# A nanobody on the helix and sheet edge of a bacterial monooxygenase

The nanobody covered a patch of a bacterial antibiotic biosynthesis monooxygenase where a helix lay beside the edge of a β-sheet, with loops at the margins. The structures and binding effects described here were inferred by computation, not observed.

Target sequence: MVVVVFRSRLKEGGEAELGKVGMRMYELASAMPGFLSYKDFVAEDGENVSIIEFDSIETVDAWREHPEHREAQRRARTEFFTEYQIQVCTPVRERAFKG

Starting nanobody: EVQLVESGGGLVQAGGSLRLFCAASGFTYFGMASAWLRQAPGKRREWVADILGSGRTSYADSVKDRFTISRDNAKNTVSLQMNSLKPEDTAIYFCARTHGFYYDRRDRSEDQYAYWGQGTQVTVSS

In silico complex, binder last:
Amino acid sequence: MVVVVFRSRLKEGGEAELGKVGMRMYELASAMPGFLSYKDFVAEDGENVSIIEFDSIETVDAWREHPEHREAQRRARTEFFTEYQIQVCTPVRERAFKG
Amino acid sequence: EVQLVESGGGLVQAGGSLRLFCAASGFTYFGMASAWLRQAPGKRREWVADILGSGRTSYADSVKDRFTISRDNAKNTVSLQMNSLKPEDTAIYFCARTHGFYYDRRDRSEDQYAYWGQGTQVTVSS
């Protein structure tokens, strides 16, 4: 299992266009055979975090190399974000509780 | 305001078919994960099927190969074709959606869904 953590902060005025790009990125991720989960978070200070899970690194690589995803990331770097960070991770340890 | 409304339920003999419809209105984004869940008397709601923004579908083992979930983007509807119905399929059927772009394929309980219709009764007689 692979976890993608995407942190970002928007440029002023980018919210509407980012929403459209985000919807398309979710659609592309959910099309991947090994897609497991997608969740967005927004902190009170405005930081955005997307957590996306896939069953394998091969699935993540296929998603990241998709031409539309690559173009969206290029645009995001130049048009939408003041900063961003992407981490592609494997869990070292896991524990879960559900009440 | 967001709204989900189910229709198409009813009484059918075992071995018969029904098609359920879920009309959606008021949602800002199209293509969010949609699902059908069902609740038999005295039981918790159980997940039956889902369809993702990509169009990918998944089914509970108990309904696989008998039920088909589909989406009509032009009509903003999700439907559930139910074939070869059994008395065990008797339940109130609910359509549901996740909040925003949230989805986790490993957690297909009622807790995953934020928006719900009122439900439509399906009764399968033996």

Numbering runs sequentially along each chain and follows no antibody scheme. At the start, the binder's CDR2 loop rested on target Ser30 and Ala31, while CDR3 paired with the backbone of target Leu36 and Tyr38 and formed salt bridges with target Glu53 and Lys98. Each round made substitutions in the best nanobody so far, the baseline, and was judged against it.

## 1. Leu52→Tyr and Asp107→Leu

With Leu52→Tyr in CDR2 and Asp107→Leu in CDR3, computed binding went down. Leu52 had rested against target Ser30 and Phe35, and Asp107 had formed a salt bridge with target Lys98. The variant could not be placed reliably, so crowding and the lost charge pair remained only possible causes.

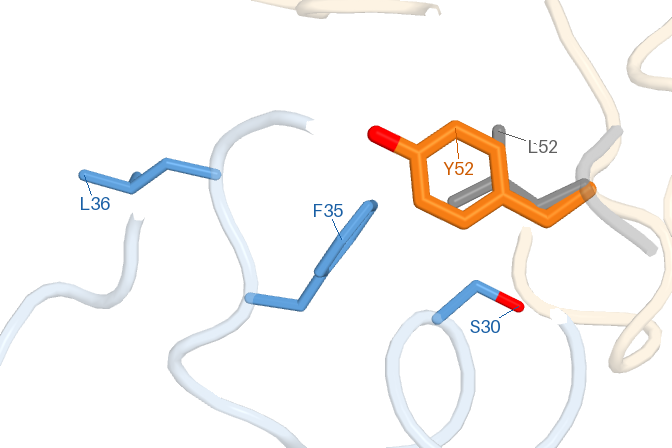
Leu52→Tyr laid onto the earlier pose, with the old side chain gray, the new one orange, and target Ser30, Phe35 and Leu36 blue. The close-ups each come from a single predicted structure, whose polar contacts are dashed; the text goes by what most predictions agree on, which may be fewer bonds.

## 2. Gly53→Leu

Gly53→Leu in CDR2 sent computed binding sharply up and set a new baseline. Glycine had only grazed the helix, whereas leucine lay against target Met23, Tyr26 and Glu27, probably filling a gap with nonpolar surface. Elsewhere, binder Met32 reached target Tyr26, binder Ser54 reached target Glu27, and binder Phe101 gained a backbone hydrogen bond with target Asp40.

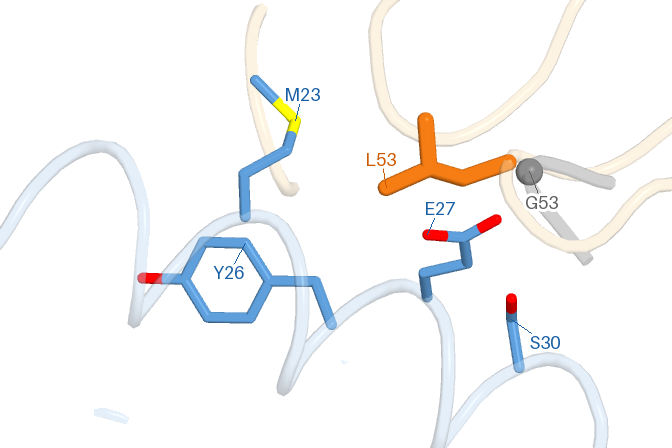
Gly53→Leu beside target Met23, Tyr26, Glu27 and Ser30.

## 3. Leu52→Asp and Ser109→Asp

Leu52→Asp with Ser109→Asp made the nanobody far less likely to bind, by the model, and no dependable pose emerged. One carboxylate replaced the leucine beside target Phe35, where burying a charge would plausibly be costly. The other replaced a CDR3 serine hydrogen-bonded to target Lys98, and their effects could not be separated.

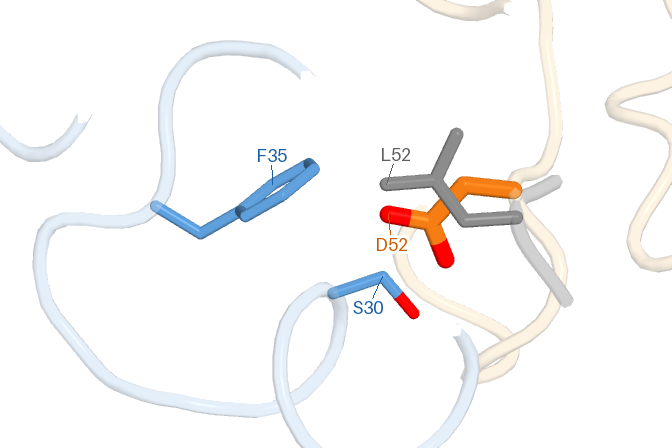
Leu52→Asp near target Ser30 and Phe35.

## 4. Ser54→Thr and Tyr102→Gly

After Ser54→Thr and Tyr102→Gly, computed binding fell steeply. Ser54 had nestled among target Glu27, Ser30 and Ala31, hydrogen-bonding to the serine, while Tyr102 in CDR3 had covered target Lys39 and Phe41. The new arrangement was uncertain, but threonine's added methyl may have fitted poorly, and glycine offered nothing in place of the ring.

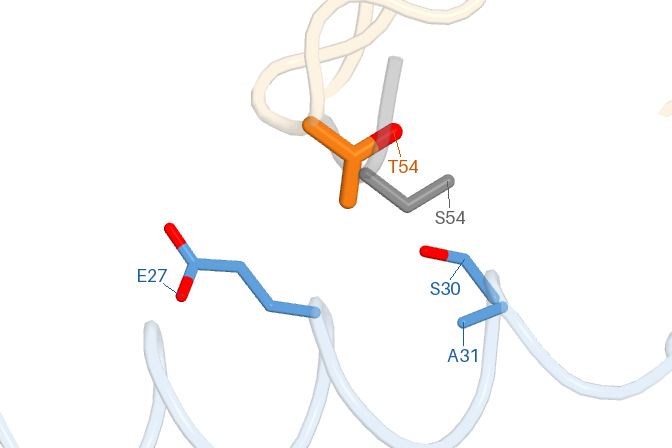
Ser54→Thr with target Glu27, Ser30 and Ala31.

## 5. Tyr29→Thr and Met32→Val

The CDR1 substitutions Tyr29→Thr and Met32→Val left computed binding about level and were not kept. Threonine lost tyrosine's contact with target Met23, and valine retained target Tyr26 but not Ser30 or Phe35. Binder Leu52 also lost its packing, while a hydrogen bond to the target Ser30 backbone passed from binder Ser54 to binder Arg56. This region seemed to tolerate some rearrangement.

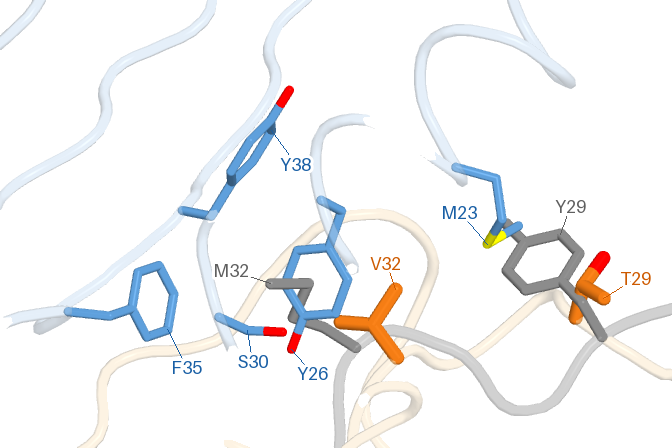
Met32→Val and Tyr29→Thr near target Met23, Tyr26, Ser30 and Phe35.

## 6. Tyr29→Phe

Tyr29→Phe was about as likely to bind as the baseline, by the model, and was set aside. Without its hydroxyl, the ring no longer held steadily against target Met23, again suggesting that this contact contributed little.

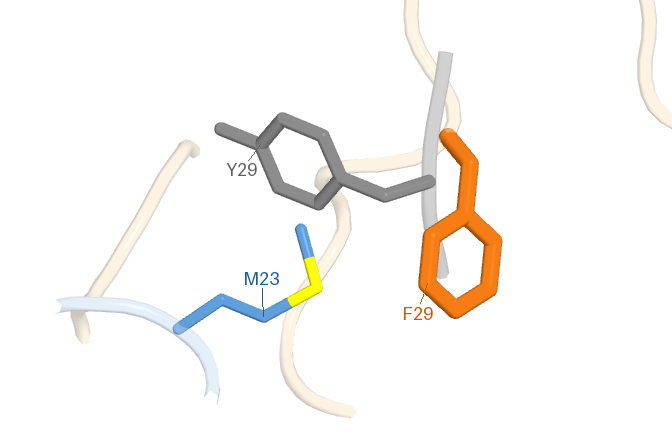
Tyr29→Phe beside target Met23.

## 7. His99→Arg and Tyr102→Trp

When His99→Arg and Tyr102→Trp entered CDR3, computed binding went up, and both joined the baseline. Neither histidine nor arginine at 99 touched the target steadily. Tryptophan covered target Lys39 and Phe41 as tyrosine had, while binder Leu52 lost contact with target Phe35. The broader ring may have suited the lysine chain and phenyl ring better, although an indirect effect of arginine could not be excluded.

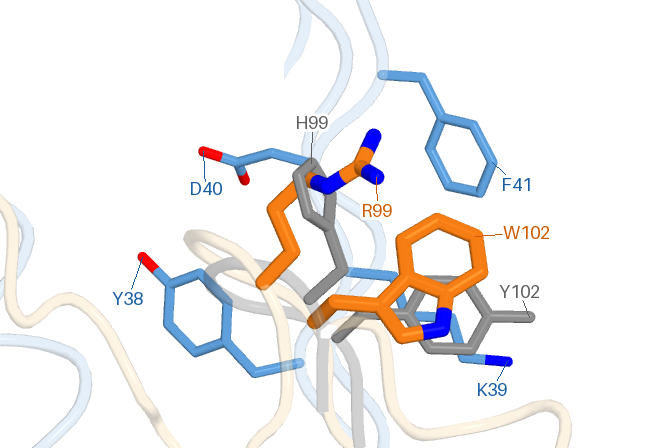
Tyr102→Trp and His99→Arg with target Tyr38, Lys39, Asp40 and Phe41.

## 8. Tyr103→His and Asp111→Gln

Tyr103→His and Asp111→Gln, both in CDR3, drove computed binding far down. Histidine kept the backbone hydrogen bond with target Tyr38 and the contact with target Tyr26, but lost target Phe35, which binder Arg105 now touched. Position 111 had no steady contact in either the baseline or the variant, making the smaller, more polar ring the likelier, though unproven, cause.

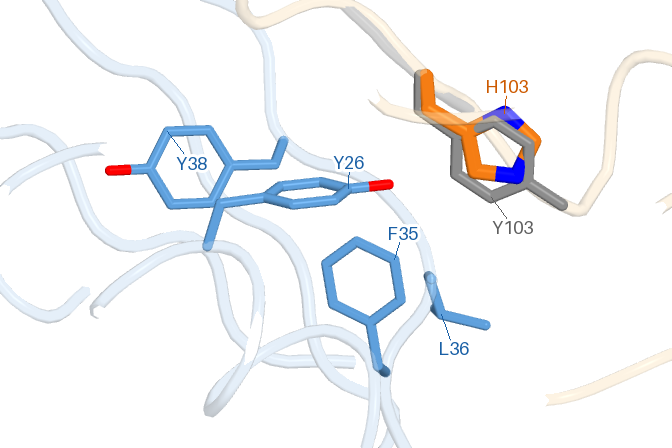
Tyr103→His among target Tyr26, Phe35, Leu36 and Tyr38.

## 9. Gly31→Ser

Gly31→Ser in CDR1 made no appreciable difference to computed binding, and the baseline stood. Neither residue had a lasting contact with the target.

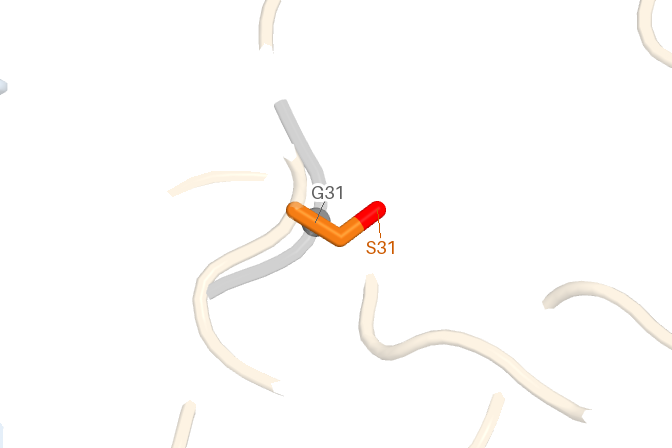
Gly31→Ser, with no target residue close enough to be drawn.

## 10. Arg56→Lys and Trp102→Tyr

The variant carrying Arg56→Lys and Trp102→Tyr was less likely to bind, by the model. Arg56 in CDR2 had touched target Ala31 and hydrogen-bonded to the backbone of target Met32, whereas lysine merely brushed the surface. Tyrosine still met target Lys39 and Phe41. The result fitted a preference for tryptophan, but the lost arginine contacts could also explain it.

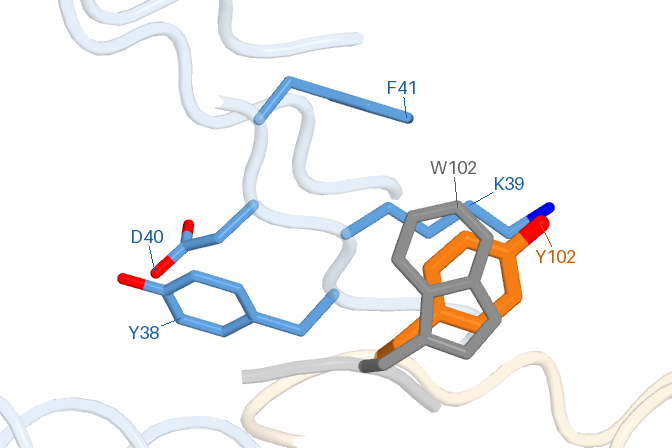
Trp102→Tyr beside target Tyr38, Lys39, Asp40 and Phe41.

## 11. Arg56→Leu and Asp104→Tyr

Combining Arg56→Leu with Asp104→Tyr lowered computed binding greatly and left the pose unresolved. Leucine's side chain could not donate a hydrogen bond as arginine's could. Asp104 in CDR3, although near the like-charged target Glu53, had contacted target Ser37 and formed a salt bridge with target Lys39. Any relief of repulsion was apparently outweighed by lost polar contacts or added bulk.

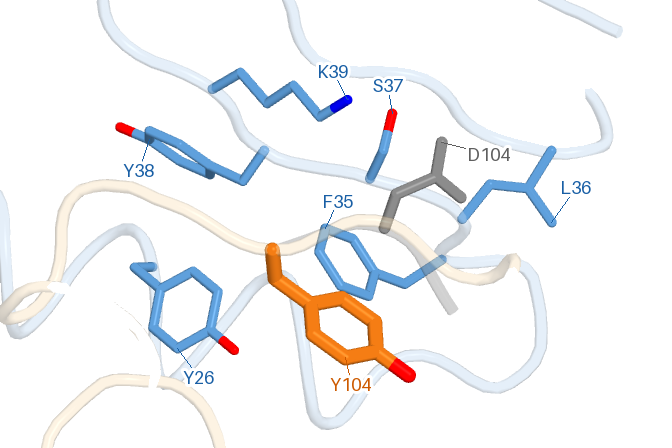
Asp104→Tyr laid onto the earlier pose, near target Leu36, Ser37, Tyr38 and Lys39.

## 12. Phe30→Tyr and Leu52→Phe

Phe30→Tyr and Leu52→Phe produced a large drop in computed binding. Either ring at CDR1 position 30 only skimmed target Met23. Phe52 lost leucine's light touch on target Tyr26 and Ser30, and binder Ser54 lost a hydrogen bond to target Ser30 and its contact with target Ala31. The backbone bond from binder Met32 to target Tyr26 also disappeared, suggesting that added bulk had unsettled the neighbouring residues.

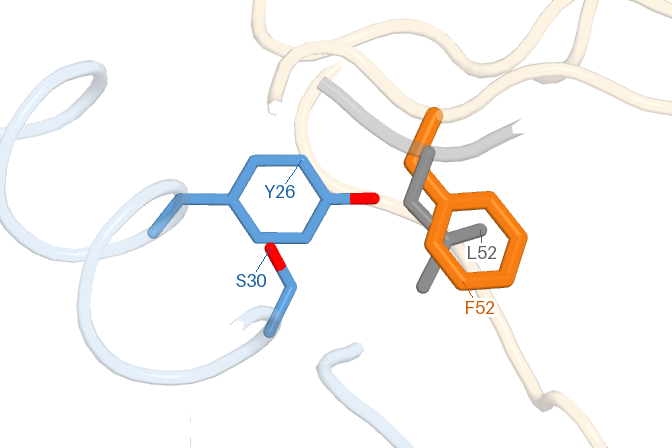
Leu52→Phe near target Tyr26 and Ser30.

## 13. Met32→Pro

With Met32→Pro alone, computed binding declined. Proline preserved the packing and backbone hydrogen bond with target Tyr26 but did not reach target Met23. Since the short valine had been tolerated in an earlier paired substitution, proline's backbone constraint may have mattered as well as its reach.

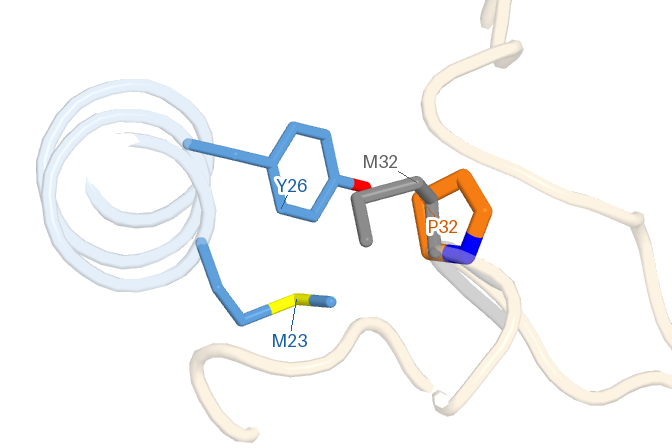
Met32→Pro beside target Met23 and Tyr26.

## 14. Arg106→Lys and Asp111→Tyr

Arg106→Lys and Asp111→Tyr in CDR3 left the nanobody less likely to bind, by the model. Arginine had lain against target Leu36, hydrogen-bonded to target Ser37 and paired with target Glu53. Lysine held none of these contacts, and position 111 remained disengaged. Other contacts shifted too, with binder Phe101 losing its backbone bond to target Asp40. Charge alone seemed a poor replacement for the guanidinium group, though the tyrosine may have contributed.

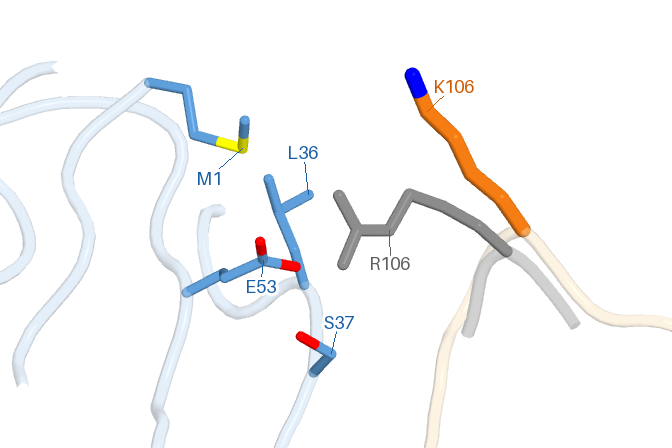
Arg106→Lys with target Met1, Leu36, Ser37 and Glu53.

## 15. Ser54→Tyr

Ser54→Tyr by itself brought computed binding down sharply. Serine had fitted closely against target Glu27, Ser30 and Ala31. No trustworthy pose was obtained, but the site probably lacked room for a ring, and tyrosine's distant hydroxyl was unlikely to reproduce the bond to target Ser30.

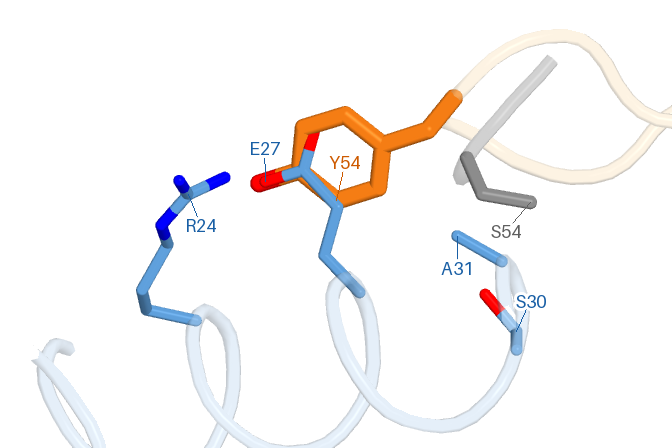
Ser54→Tyr laid onto the earlier pose, near target Arg24, Glu27, Ser30 and Ala31.

## 16. Tyr103→Phe and Asp104→Gly

Given Tyr103→Phe and Asp104→Gly, the nanobody was much less likely to bind, by the model. The pair removed a hydroxyl from the ring beside target Tyr26 and Phe35, along with the carboxylate paired with target Lys39. Glycine may also have loosened the loop, but without a reliable structure the cause remained open.

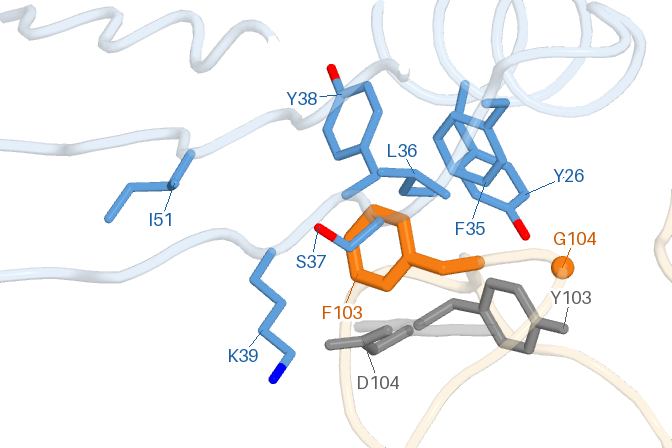
Tyr103→Phe and Asp104→Gly laid onto the earlier pose, near target Tyr26, Phe35, Ser37 and Lys39.

## 17. Gly31→Ser and Gly100→Leu

Gly31→Ser together with Gly100→Leu raised computed binding, and both were kept. Ser31 again made no steady contact, but Leu100 in CDR3 reached target Met23, which glycine had not. Binder Leu53 gave up that methionine, and binder Phe101 withdrew from target Tyr26 and Tyr38. Because Gly31→Ser alone had been neutral, leucine's new nonpolar contact probably explained the gain.

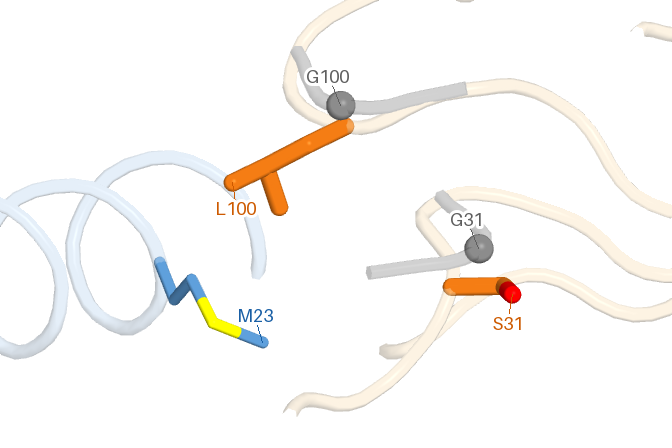
Gly100→Leu and Gly31→Ser with target Met23.

## What the target asked of a binder

The best design came from round 17 and carried Gly31→Ser, Gly53→Leu, His99→Arg, Gly100→Leu and Tyr102→Trp. By the model, it was far more likely to bind than the start, and its interface was predicted with confidence.

Final nanobody: EVQLVESGGGLVQAGGSLRLFCAASGFTYFSMASAWLRQAPGKRREWVADILLSGRTSYADSVKDRFTISRDNAKNTVSLQMNSLKPEDTAIYFCARTRLFWYDRRDRSEDQYAYWGQGTQVTVSS

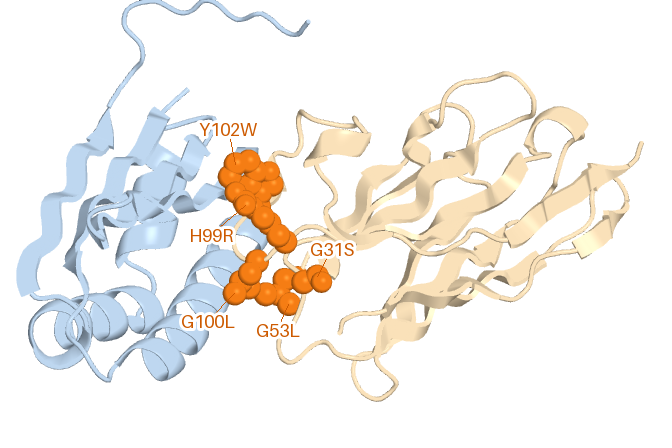
The whole final complex, with the target pale blue, the binder pale orange, and side chains that differ from the start as orange spheres.

Against target Met23, Tyr26 and Glu27 on the helix, the predictions favored leucine over glycine at binder positions 53 and 100, with a small, hydrogen-bonding serine at 54 beside target Ser30. Along the sheet edge, the favored design paired its backbone through Phe101, Tyr103 and Arg105 and laid the aromatic side chains of 102 and 103 against target Phe41 and Phe35, respectively. It retained binder Arg56 and Asp104, Arg106 opposite target Glu53, and Asp107 and Ser109 opposite target Lys98, although the evidence for these polar residues and for the rings at 102 and 103 came only from paired substitutions.

The predictions tolerated the changes tried at binder positions 29 and 31 but disfavored tyrosine at 54 and proline at 32. They also went against variants that included an aromatic or acidic residue at 52, smaller side chains at 102 to 104, or lysine at 106.